Researcher: The target is a response regulator transcription factor from a Flavobacteriales bacterium, possibly just one domain of it: MDETIRVVVVDDHKMIAKAIQDMVEGFSRCHVLYAVHDGKELVRMFKEGKHIPDLVILDVSMPEMDGFDTMSWLHREHPQVRVLCLTMKDEESVFLRMVELGVHGFVPKIAGSDELERAIRSVMDKGIYFTPAMGEVLFRARQGGSEMVGDGLSDREKELLRYVGTEMTYAQIADVMCLSPKTIDGYRNALFEKLNVKSRIGLAMFAVRNGYFTP

The starting design is a 63-residue minibinder: RRRRRRRRRTPEEREELREGLRFLLNLYGKGNPDAVRKFARKNEEFLMNDEDEEIVEEFLRQQ

Predicted starting complex, target first:
């Protein structure tokens, strides 16, 4: 039970939601708690409170920007819950907006089941997943906004940036840097604020773009 | 899902069905139209009339 990833699916397309639910239930050590079809249903299920998931698979193609509102609510109210977005092809503004809101990973809806499984595991193990194509979009977008901020980072903040793009957990990074977990949390939070990012994916993109980490 | 809801799909509802079929084909592999058919048979509540079955087969022919 504790090693099982508990998943909730949010997609306004009922057939797609069912297909994702069936596929994920077949993955080793994954269990779908329920599927809902908009953010209001998700909020209601969370407030009824029986089982909060480890991971939400969220369709950002939902009409009326409900996906953005849902992501914002999750980040604010349940920051321990990780979010993997499914996205329609080539909506760069949607990608950038969801990164701003703190999403942990992206998978295009045209991806197959093997990529979906890899994405779920990467988000749960590392807090990050994106395709190379999505990485290029996010990297270019951050390039224009990050030059001055790089000069305002402490030596420890810069050192943390060297590790956030790796496969290490924050606890492992703390060990390597000879710092307590609480101290790493402080540097991470400072980086989030200074760089105006909300997730490890944002930190990793900044690190790659600015030469702190080479994949 | 109520049985009285066997009316014809609107153009928007038909496109929604095709969007779902496109997702299924990508998820199971584009060379595997039989997986899409198997999903439909397993989940009859989504494909409950002859018009829907024709939409599925037309879509798969056009892949």
């Amino acid at each position: 039970m504790d090693e099982t990833i508990r998943v909730v699916v949010v997609d306004d397309h009922k057939m797609i939601a069912k297909a994702i639910q069936d596929m994920v239930e077949g993955f080793s050590r994954c269990h779908v708690l329920y599927a809902v079809h908009d953010g209001k249903e998700l909020v209601r299920m969370f407030k009824e409170g029986k089982h909060i998931p480890d991971l939400v698979i969220l369709d950002v193609s939902m009409p009326e920007m409900d996906g953005f509102d849902t992501m914002s609510w999750l980040h604010r109210e349940h920051p321990q819950v990780r979010v993997l977005c499914l996205t329609m092809k080539d909506e760069e503004s949607v990608f950038l907006r969801m990164v701003e809101l703190g999403v942990h990973g992206f998978v295009p809806k045209i991806a197959g089941s093997d990529e979906l499984e890899r994405a779920i595991r990467s988000v749960m193990d590392k807090g990050i997943y994106f395709t190379p194509a999505m990485g290029e979009v996010l990297f270019r977008a951050r390039q224009g906004g990050s030059e001055m901020v790089g000069d305002g980072l402490s030596d420890r903040e810069k050192e943390l940036l060297r590790y956030v793009g790796t496969e290490m957990t924050y606890a492992q990074i703390a060990d390597v840097m000879c710092l307590s977990p609480k101290t790493i949390d402080g540097y991470r939070n400072a980086l989030f604020e200074k760089l105006n990012v909300k997730s490890r994916i944002g930190l990793a993109m900044f690190a790659v773009r600015n030469g702190y980490f080479t994949p | 899902r109520r049985r009285r809801r066997r009316r014809r799909r609107t153009p928007e509802e038909r496109e929604e069905l095709r969007e779902g079929l496109r997702f299924l084909l990508n998820l199971y592999g584009k060379g595997n139209p039989d997986a899409v058919r198997k999903f439909a048979r397993k989940n009859e509540e989504f494909l409950m009339n002859d018009e829907d079955e024709e939409i599925v087969e037309e879509f798969l022919r056009q892949q």

How does it sit?

Modeller: These structures and binding effects, however plausible, are computed rather than measured. On the binder's first helix, Phe23 lies against target Ile16, Ala19, Ile20 and Lys109. Binder Leu27 meets target Ala19, Met23 and Ser113, sharing a backbone hydrogen bond with the serine. Binder Phe39, on the second helix, and Phe46, in a loop, both cover target Met15 and Lys18.

Researcher: Would Leu21Phe with Asn26His likely compromise the binder's hold?

Modeller: Yes, they likely would. In the starting first helix, Leu21 grazes target Met15 and Asn26 rests on target Ile110. With rings at both positions, no reliable pose emerges, so the cause is unclear. The start remains our baseline, the design each step builds on.

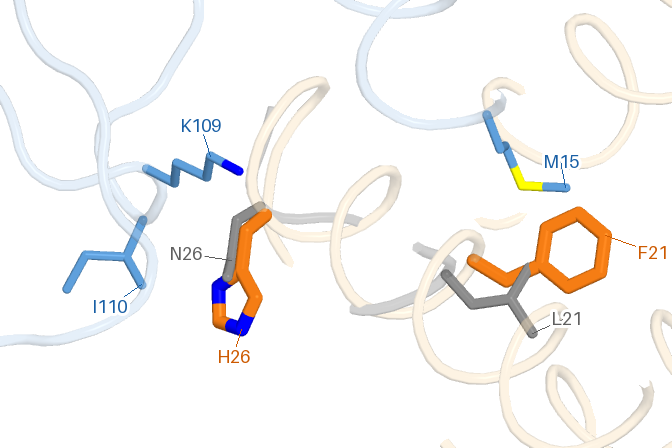
Asn26His and Leu21Phe, with old side chains gray, new ones orange, and target Met15, Lys109 and Ile110 blue. These views use one predicted model apiece and draw its polar contacts as dashes; the text follows the consensus of the predictions, so the two can differ.

Researcher: Is Ala40Leu predicted to strengthen or weaken binding?

Modeller: It is predicted to strengthen it greatly, and this becomes the baseline. The second-helix alanine has no lasting target contact, whereas leucine reaches target Met15, plausibly burying more of that greasy side chain. Meanwhile, binder Leu17 eases off target Met15, and binder Leu24 off target Ala19.

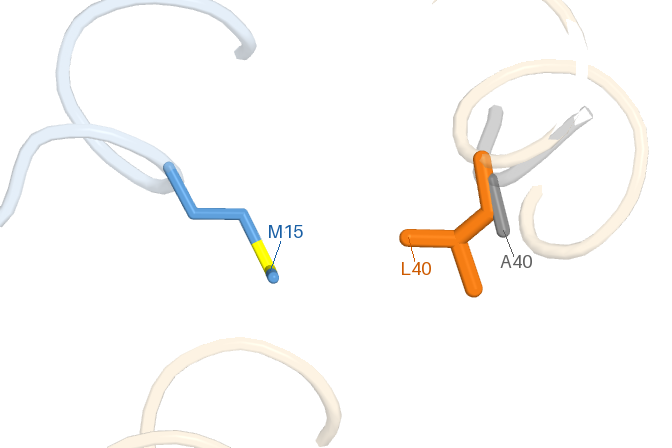
Ala40Leu beside target Met15.

Researcher: Do Glu19Phe, Leu21Val, Leu24Glu and Phe46Leu push affinity up or down?

Modeller: Far down, by prediction, so the baseline stays. Beforehand, binder Glu19 touches target His13, while binder Leu24, Phe46 and, faintly, Leu21 surround target Met15. The variant cannot be placed with confidence. A charge beside the methionine may be costly, but nothing isolates that effect.

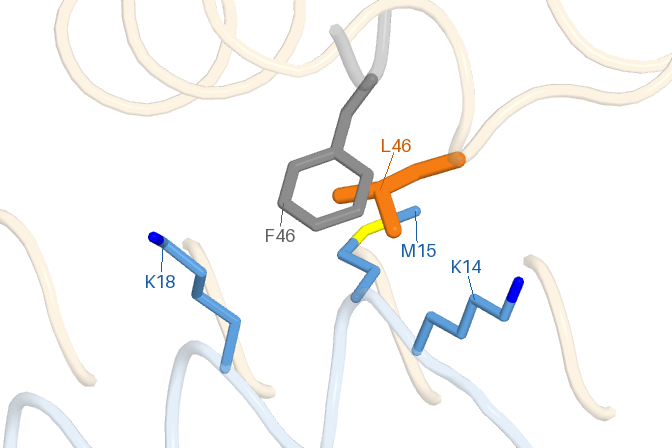
Phe46Leu beside target Lys14, Met15 and Lys18.

Researcher: Is Glu16Arg with Phe39Tyr likely to harm binding?

Modeller: No, it is likely neutral, and neither mutation is kept. The arginine retains the contacts with target His13 and adds a salt bridge to target Asp12. The tyrosine leaves target Met15 and Lys18 and hydrogen-bonds to target Asp22 and the Ala19 backbone. Losses may offset these gains: binder Leu27 drops its backbone bond, and binder Leu40 leaves target Met15.

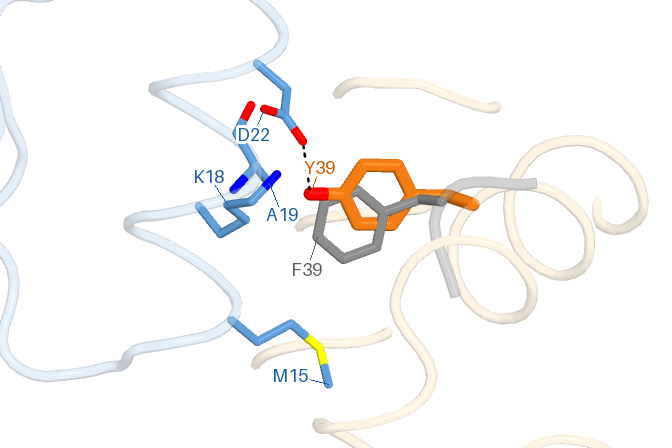
Phe39Tyr with target Met15, Lys18, Ala19 and Asp22.

Researcher: Would Leu17Ile, Phe23Met, Leu27Ile and Phe46Leu strengthen the grip?

Modeller: No, the predicted grip is much weaker, and they are dropped. Binder Leu17 only brushes target Met15, but the other mutations remove two well-packed rings and reshape the side chain facing target Met23. Without a trustworthy pose, poorer fit is only a guess.

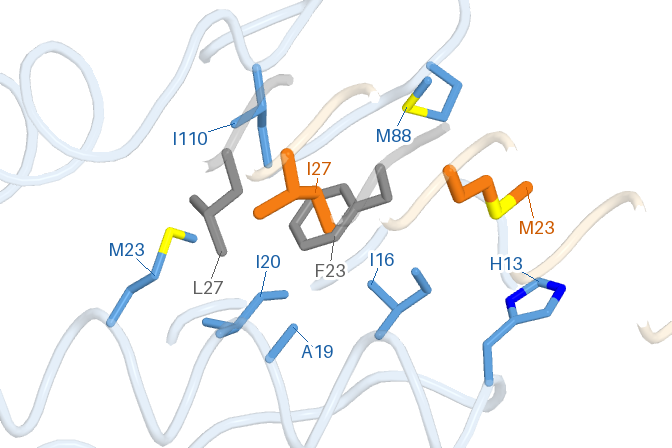
Leu27Ile and Phe23Met near target Ile16, Ala19, Ile20 and Met23.

Researcher: Describe how a variant with Glu16Trp, Leu17Ala, Phe23Tyr and Phe46Tyr binds compared with the baseline.

Modeller: It is modelled to bind far more weakly, so the baseline stands. This step puts a bulky ring where binder Glu16 meets target His13, trims a marginal leucine, and adds hydroxyls to two packed phenylalanines. Burying a hydroxyl can be costly, though there is no dependable structure to check.

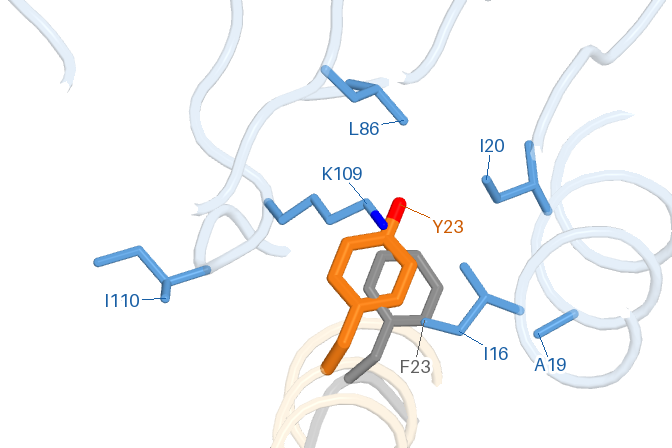
Phe23Tyr among target Ile16, Ala19, Ile20 and Lys109.

Researcher: Would Phe23Asp alone likely loosen the hold?

Modeller: Yes, it likely loosens it, so phenylalanine stays. Of the ring's partners, aspartate keeps only target Ile16, and binder Glu16 and Glu19 both let go of target His13. A short, charged side chain presumably suits this largely hydrophobic patch poorly, filling less space and paying to shed water.

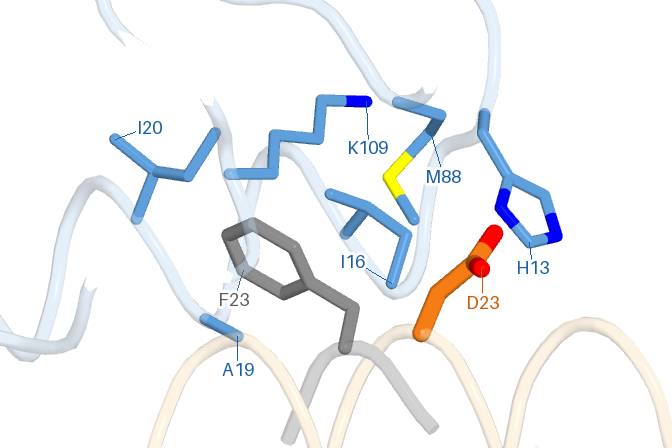
Phe23Asp with target His13, Ile16, Ala19, Ile20 and Lys109.

Researcher: Are Asn26Asp, Leu27His, Leu40Arg and Phe46Leu predicted to strengthen or weaken binding?

Modeller: They are predicted to weaken it sharply, and none is retained. The leucines facing target Met23 and Met15 become polar or charged, a charge appears by target Ile110, and the loop loses its ring. Lost hydrophobic packing is plausible, but the new arrangement is uncertain.

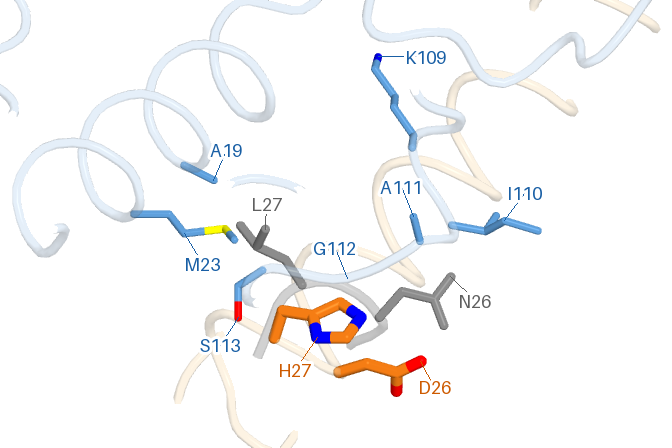
Leu27His and Asn26Asp near target Met23, Ile110 and Ser113.

Researcher: I'd welcome your opinion on whether Asn26Met with Phe39Val moves affinity up or down.

Modeller: Computed affinity goes well down, leaving the baseline unchanged. Binder Asn26 normally touches target Ile110, and binder Phe39 spans target Met15, Lys18 and Ala19. Valine may be too short for that span, although no convincing pose separates its effect from the methionine's.

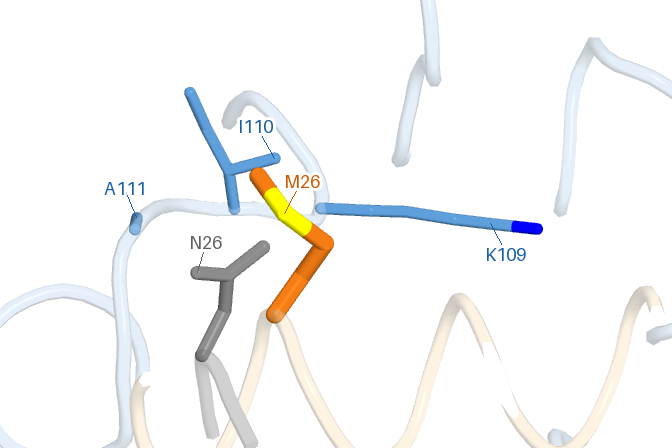
Asn26Met beside target Lys109, Ile110 and Ala111.

Researcher: Are Glu16Gln, Gly20Val, Leu27Met and Phe46Tyr likely to be harmful?

Modeller: Yes, likely very harmful, so they are set aside. Valine settles against target His13, Met15 and Ile16, which glycine only skims, and tyrosine keeps the loop's contacts. But glutamine loses target His13, and the new methionine holds only target Met23, without the backbone bond. Bulk at binder position 20 might wedge the helix away.

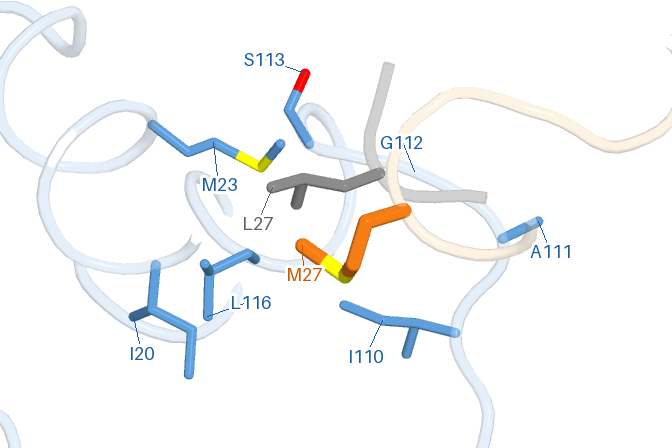
Leu27Met near target Ile20, Met23 and Ser113.

Researcher: Would Leu21Val, Phe23Tyr, Leu24Met and Leu40Ile tighten the grip?

Modeller: No, it is expected to weaken, and the baseline holds. Valine, like the leucine before it, hardly reaches target Met15. Tyrosine loses target Ala19 while the new methionine picks it up, and isoleucine slips to the edge of target Met15. Exact shape may matter here, though no single mutation can be blamed.

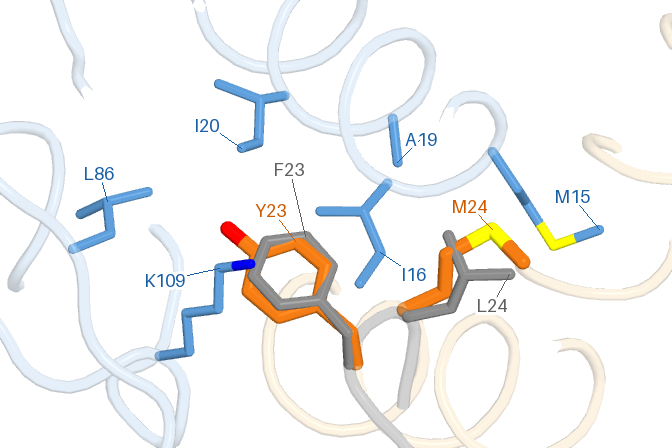
Phe23Tyr and Leu24Met with target Met15, Ile16, Ala19 and Ile20.

Researcher: How does Leu27Phe with Phe39Leu bind compared with the baseline?

Modeller: Much more weakly in the prediction, so neither carries forward. The swap adds bulk by target Met23 and Ser113 and removes the ring over target Met15 and Lys18. It could crowd one site and underfill the other, but no reliable pose shows this.

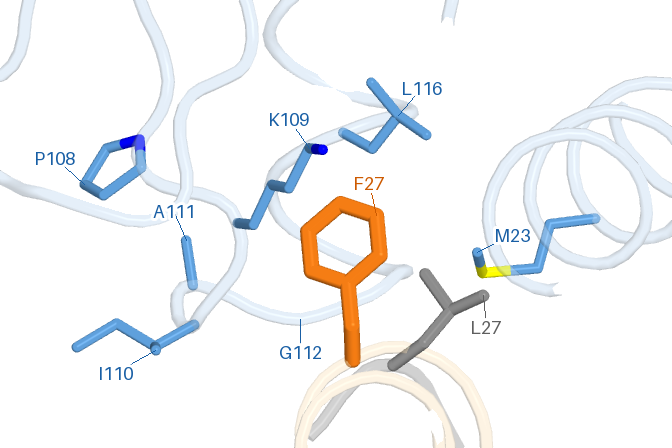
Leu27Phe near target Met23, Ile110, Gly112 and Leu116.

Researcher: Would Glu16Asp with Phe46Ile likely compromise the hold?

Modeller: Yes, probably severely, and both are discarded. Aspartate keeps the contacts with target His13 and even adds a hydrogen bond. Isoleucine, however, loses target Lys14 and Lys18, while binder Phe39 and Leu40 come off target Met15. A broad ring may cover the lysines' hydrocarbon stems better.

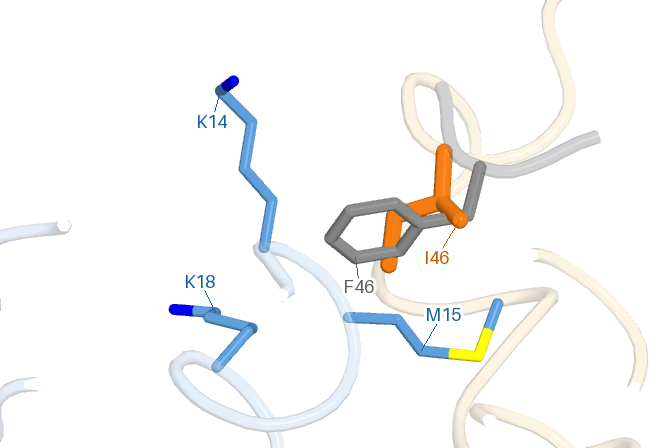
Phe46Ile beside target Lys14, Met15 and Lys18.

Researcher: Is Phe23Met with Phe46Tyr predicted to strengthen or weaken binding?

Modeller: It is predicted to weaken it greatly, so the baseline remains. The methionine keeps target Ile16 but trades the ring's other partners for target His13 and Met88. Tyrosine bonds to the backbone of target Lys14 and loses target Lys18. Binder Glu16 and Glu19 also release target His13, suggesting a shifted first helix.

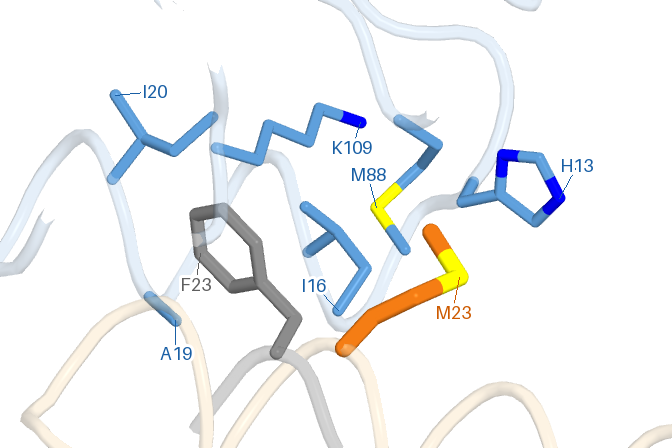
Phe23Met among target His13, Ile16, Ile20 and Met88.

Researcher: Do Phe39Trp and Glu53Asp push affinity up or down?

Modeller: Up, by prediction, and both join the baseline. Tryptophan preserves the packing against target Met15, Lys18 and Ala19 and adds a hydrogen bond to target Asp22, which its ring NH suits. Binder Leu17 and Leu21 close on target Met15 as binder Leu40 leaves it. Position 53, on the binder's third helix, has no stable contact either way, so tryptophan is the likelier cause, though it is not isolated.

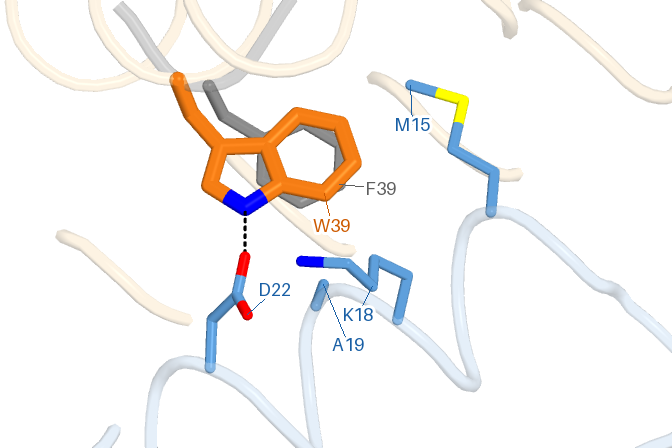
Phe39Trp with target Met15, Lys18, Ala19 and Asp22.

Researcher: Is Phe23Gln with Asn26Leu likely to hurt binding?

Modeller: Yes, it likely hurts, and neither is adopted. Glutamine hydrogen-bonds to target Lys109 but gives up target Ala19 and Ile20. Leucine keeps target Ile110, both new residues reach target Met88, and binder Lys30 forms a salt bridge with target Asp114. These gains apparently cannot replace the ring's packing.

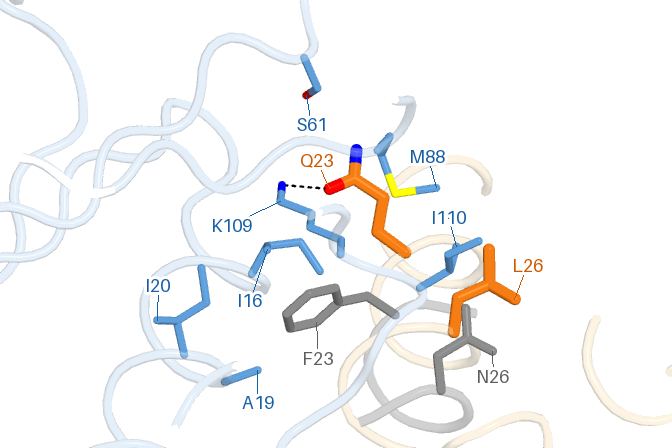
Phe23Gln and Asn26Leu near target Ile16, Met88, Lys109 and Ile110.

Researcher: Would Trp39Gln with Phe46Tyr strengthen the grip?

Modeller: No, the modelled grip is far weaker, so the baseline is unchanged. Both original rings cover target Met15 and Lys18. Glutamine could in principle still bond to target Asp22, but offers much less hydrophobic surface. The variant's placement is too uncertain to confirm that explanation.

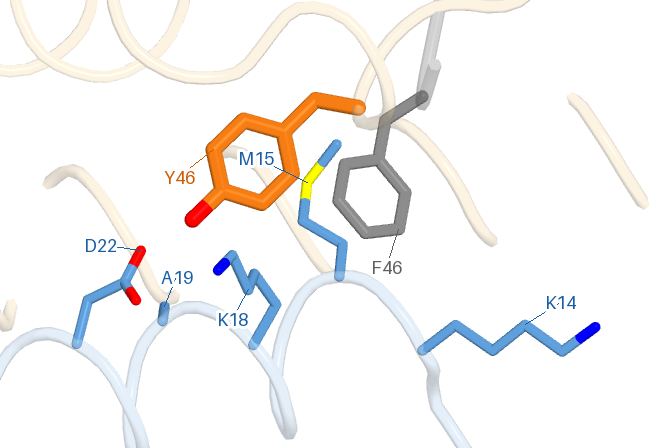
Phe46Tyr near target Lys14, Met15 and Lys18.

Researcher: Describe how a variant with Arg6Gly, Leu17Phe, Gly31Asp and Met48Phe binds compared with the baseline.

Modeller: It is predicted to bind more tightly, and all are kept. Binder Phe17, on the first helix, lies against target Met15 as the leucine does, perhaps more snugly, since aromatic rings pair well with methionine. The other mutations sit in loops without lasting target contact, so the contacts leave the gain unexplained.

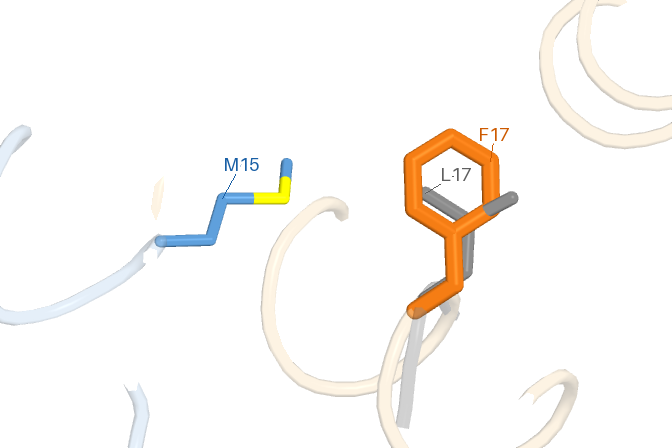
Leu17Phe beside target Met15.

Researcher: Which design comes out best overall?

Modeller: The one carrying Arg6Gly, Leu17Phe, Gly31Asp, Phe39Trp, Ala40Leu, Met48Phe and Glu53Asp. It is predicted to bind far better than the start, with a confidently modelled interface. Its sequence is: RRRRRGRRRTPEEREEFREGLRFLLNLYGKDNPDAVRKWLRKNEEFLFNDEDDEIVEEFLRQQ

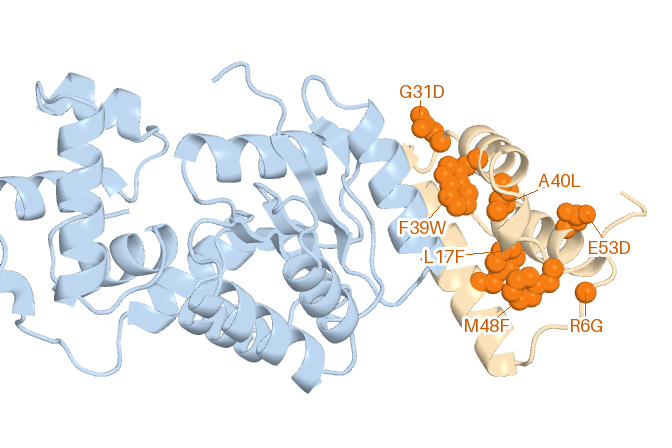
The final complex, with the target pale blue, the binder pale orange, and side chains that differ from the start as orange spheres.

Researcher: What does this target want from a binder?

Modeller: The predictions favor hydrophobic cover around target Met15, supplied here by binder Phe17, Leu21, Leu24, Trp39 and Phe46. They strongly favor leucine over alanine at binder position 40, although its direct contact does not persist, so it may also support the binder's fold. At binder position 39 they favor a large ring that keeps its packing while bonding to target Asp22.

They also favor binder Phe23 against target Ile16 and Ile20, binder Leu27 by target Met23 with its backbone bond to target Ser113, and binder Phe46 across target Lys14 and Lys18. Every step replacing one of these three fares worse, though only Phe23 is ever changed alone. The predictions argue against putting charges on these hydrophobic patches, shrinking the rings, assuming tyrosine can stand in for phenylalanine, or trading packing for extra hydrogen bonds.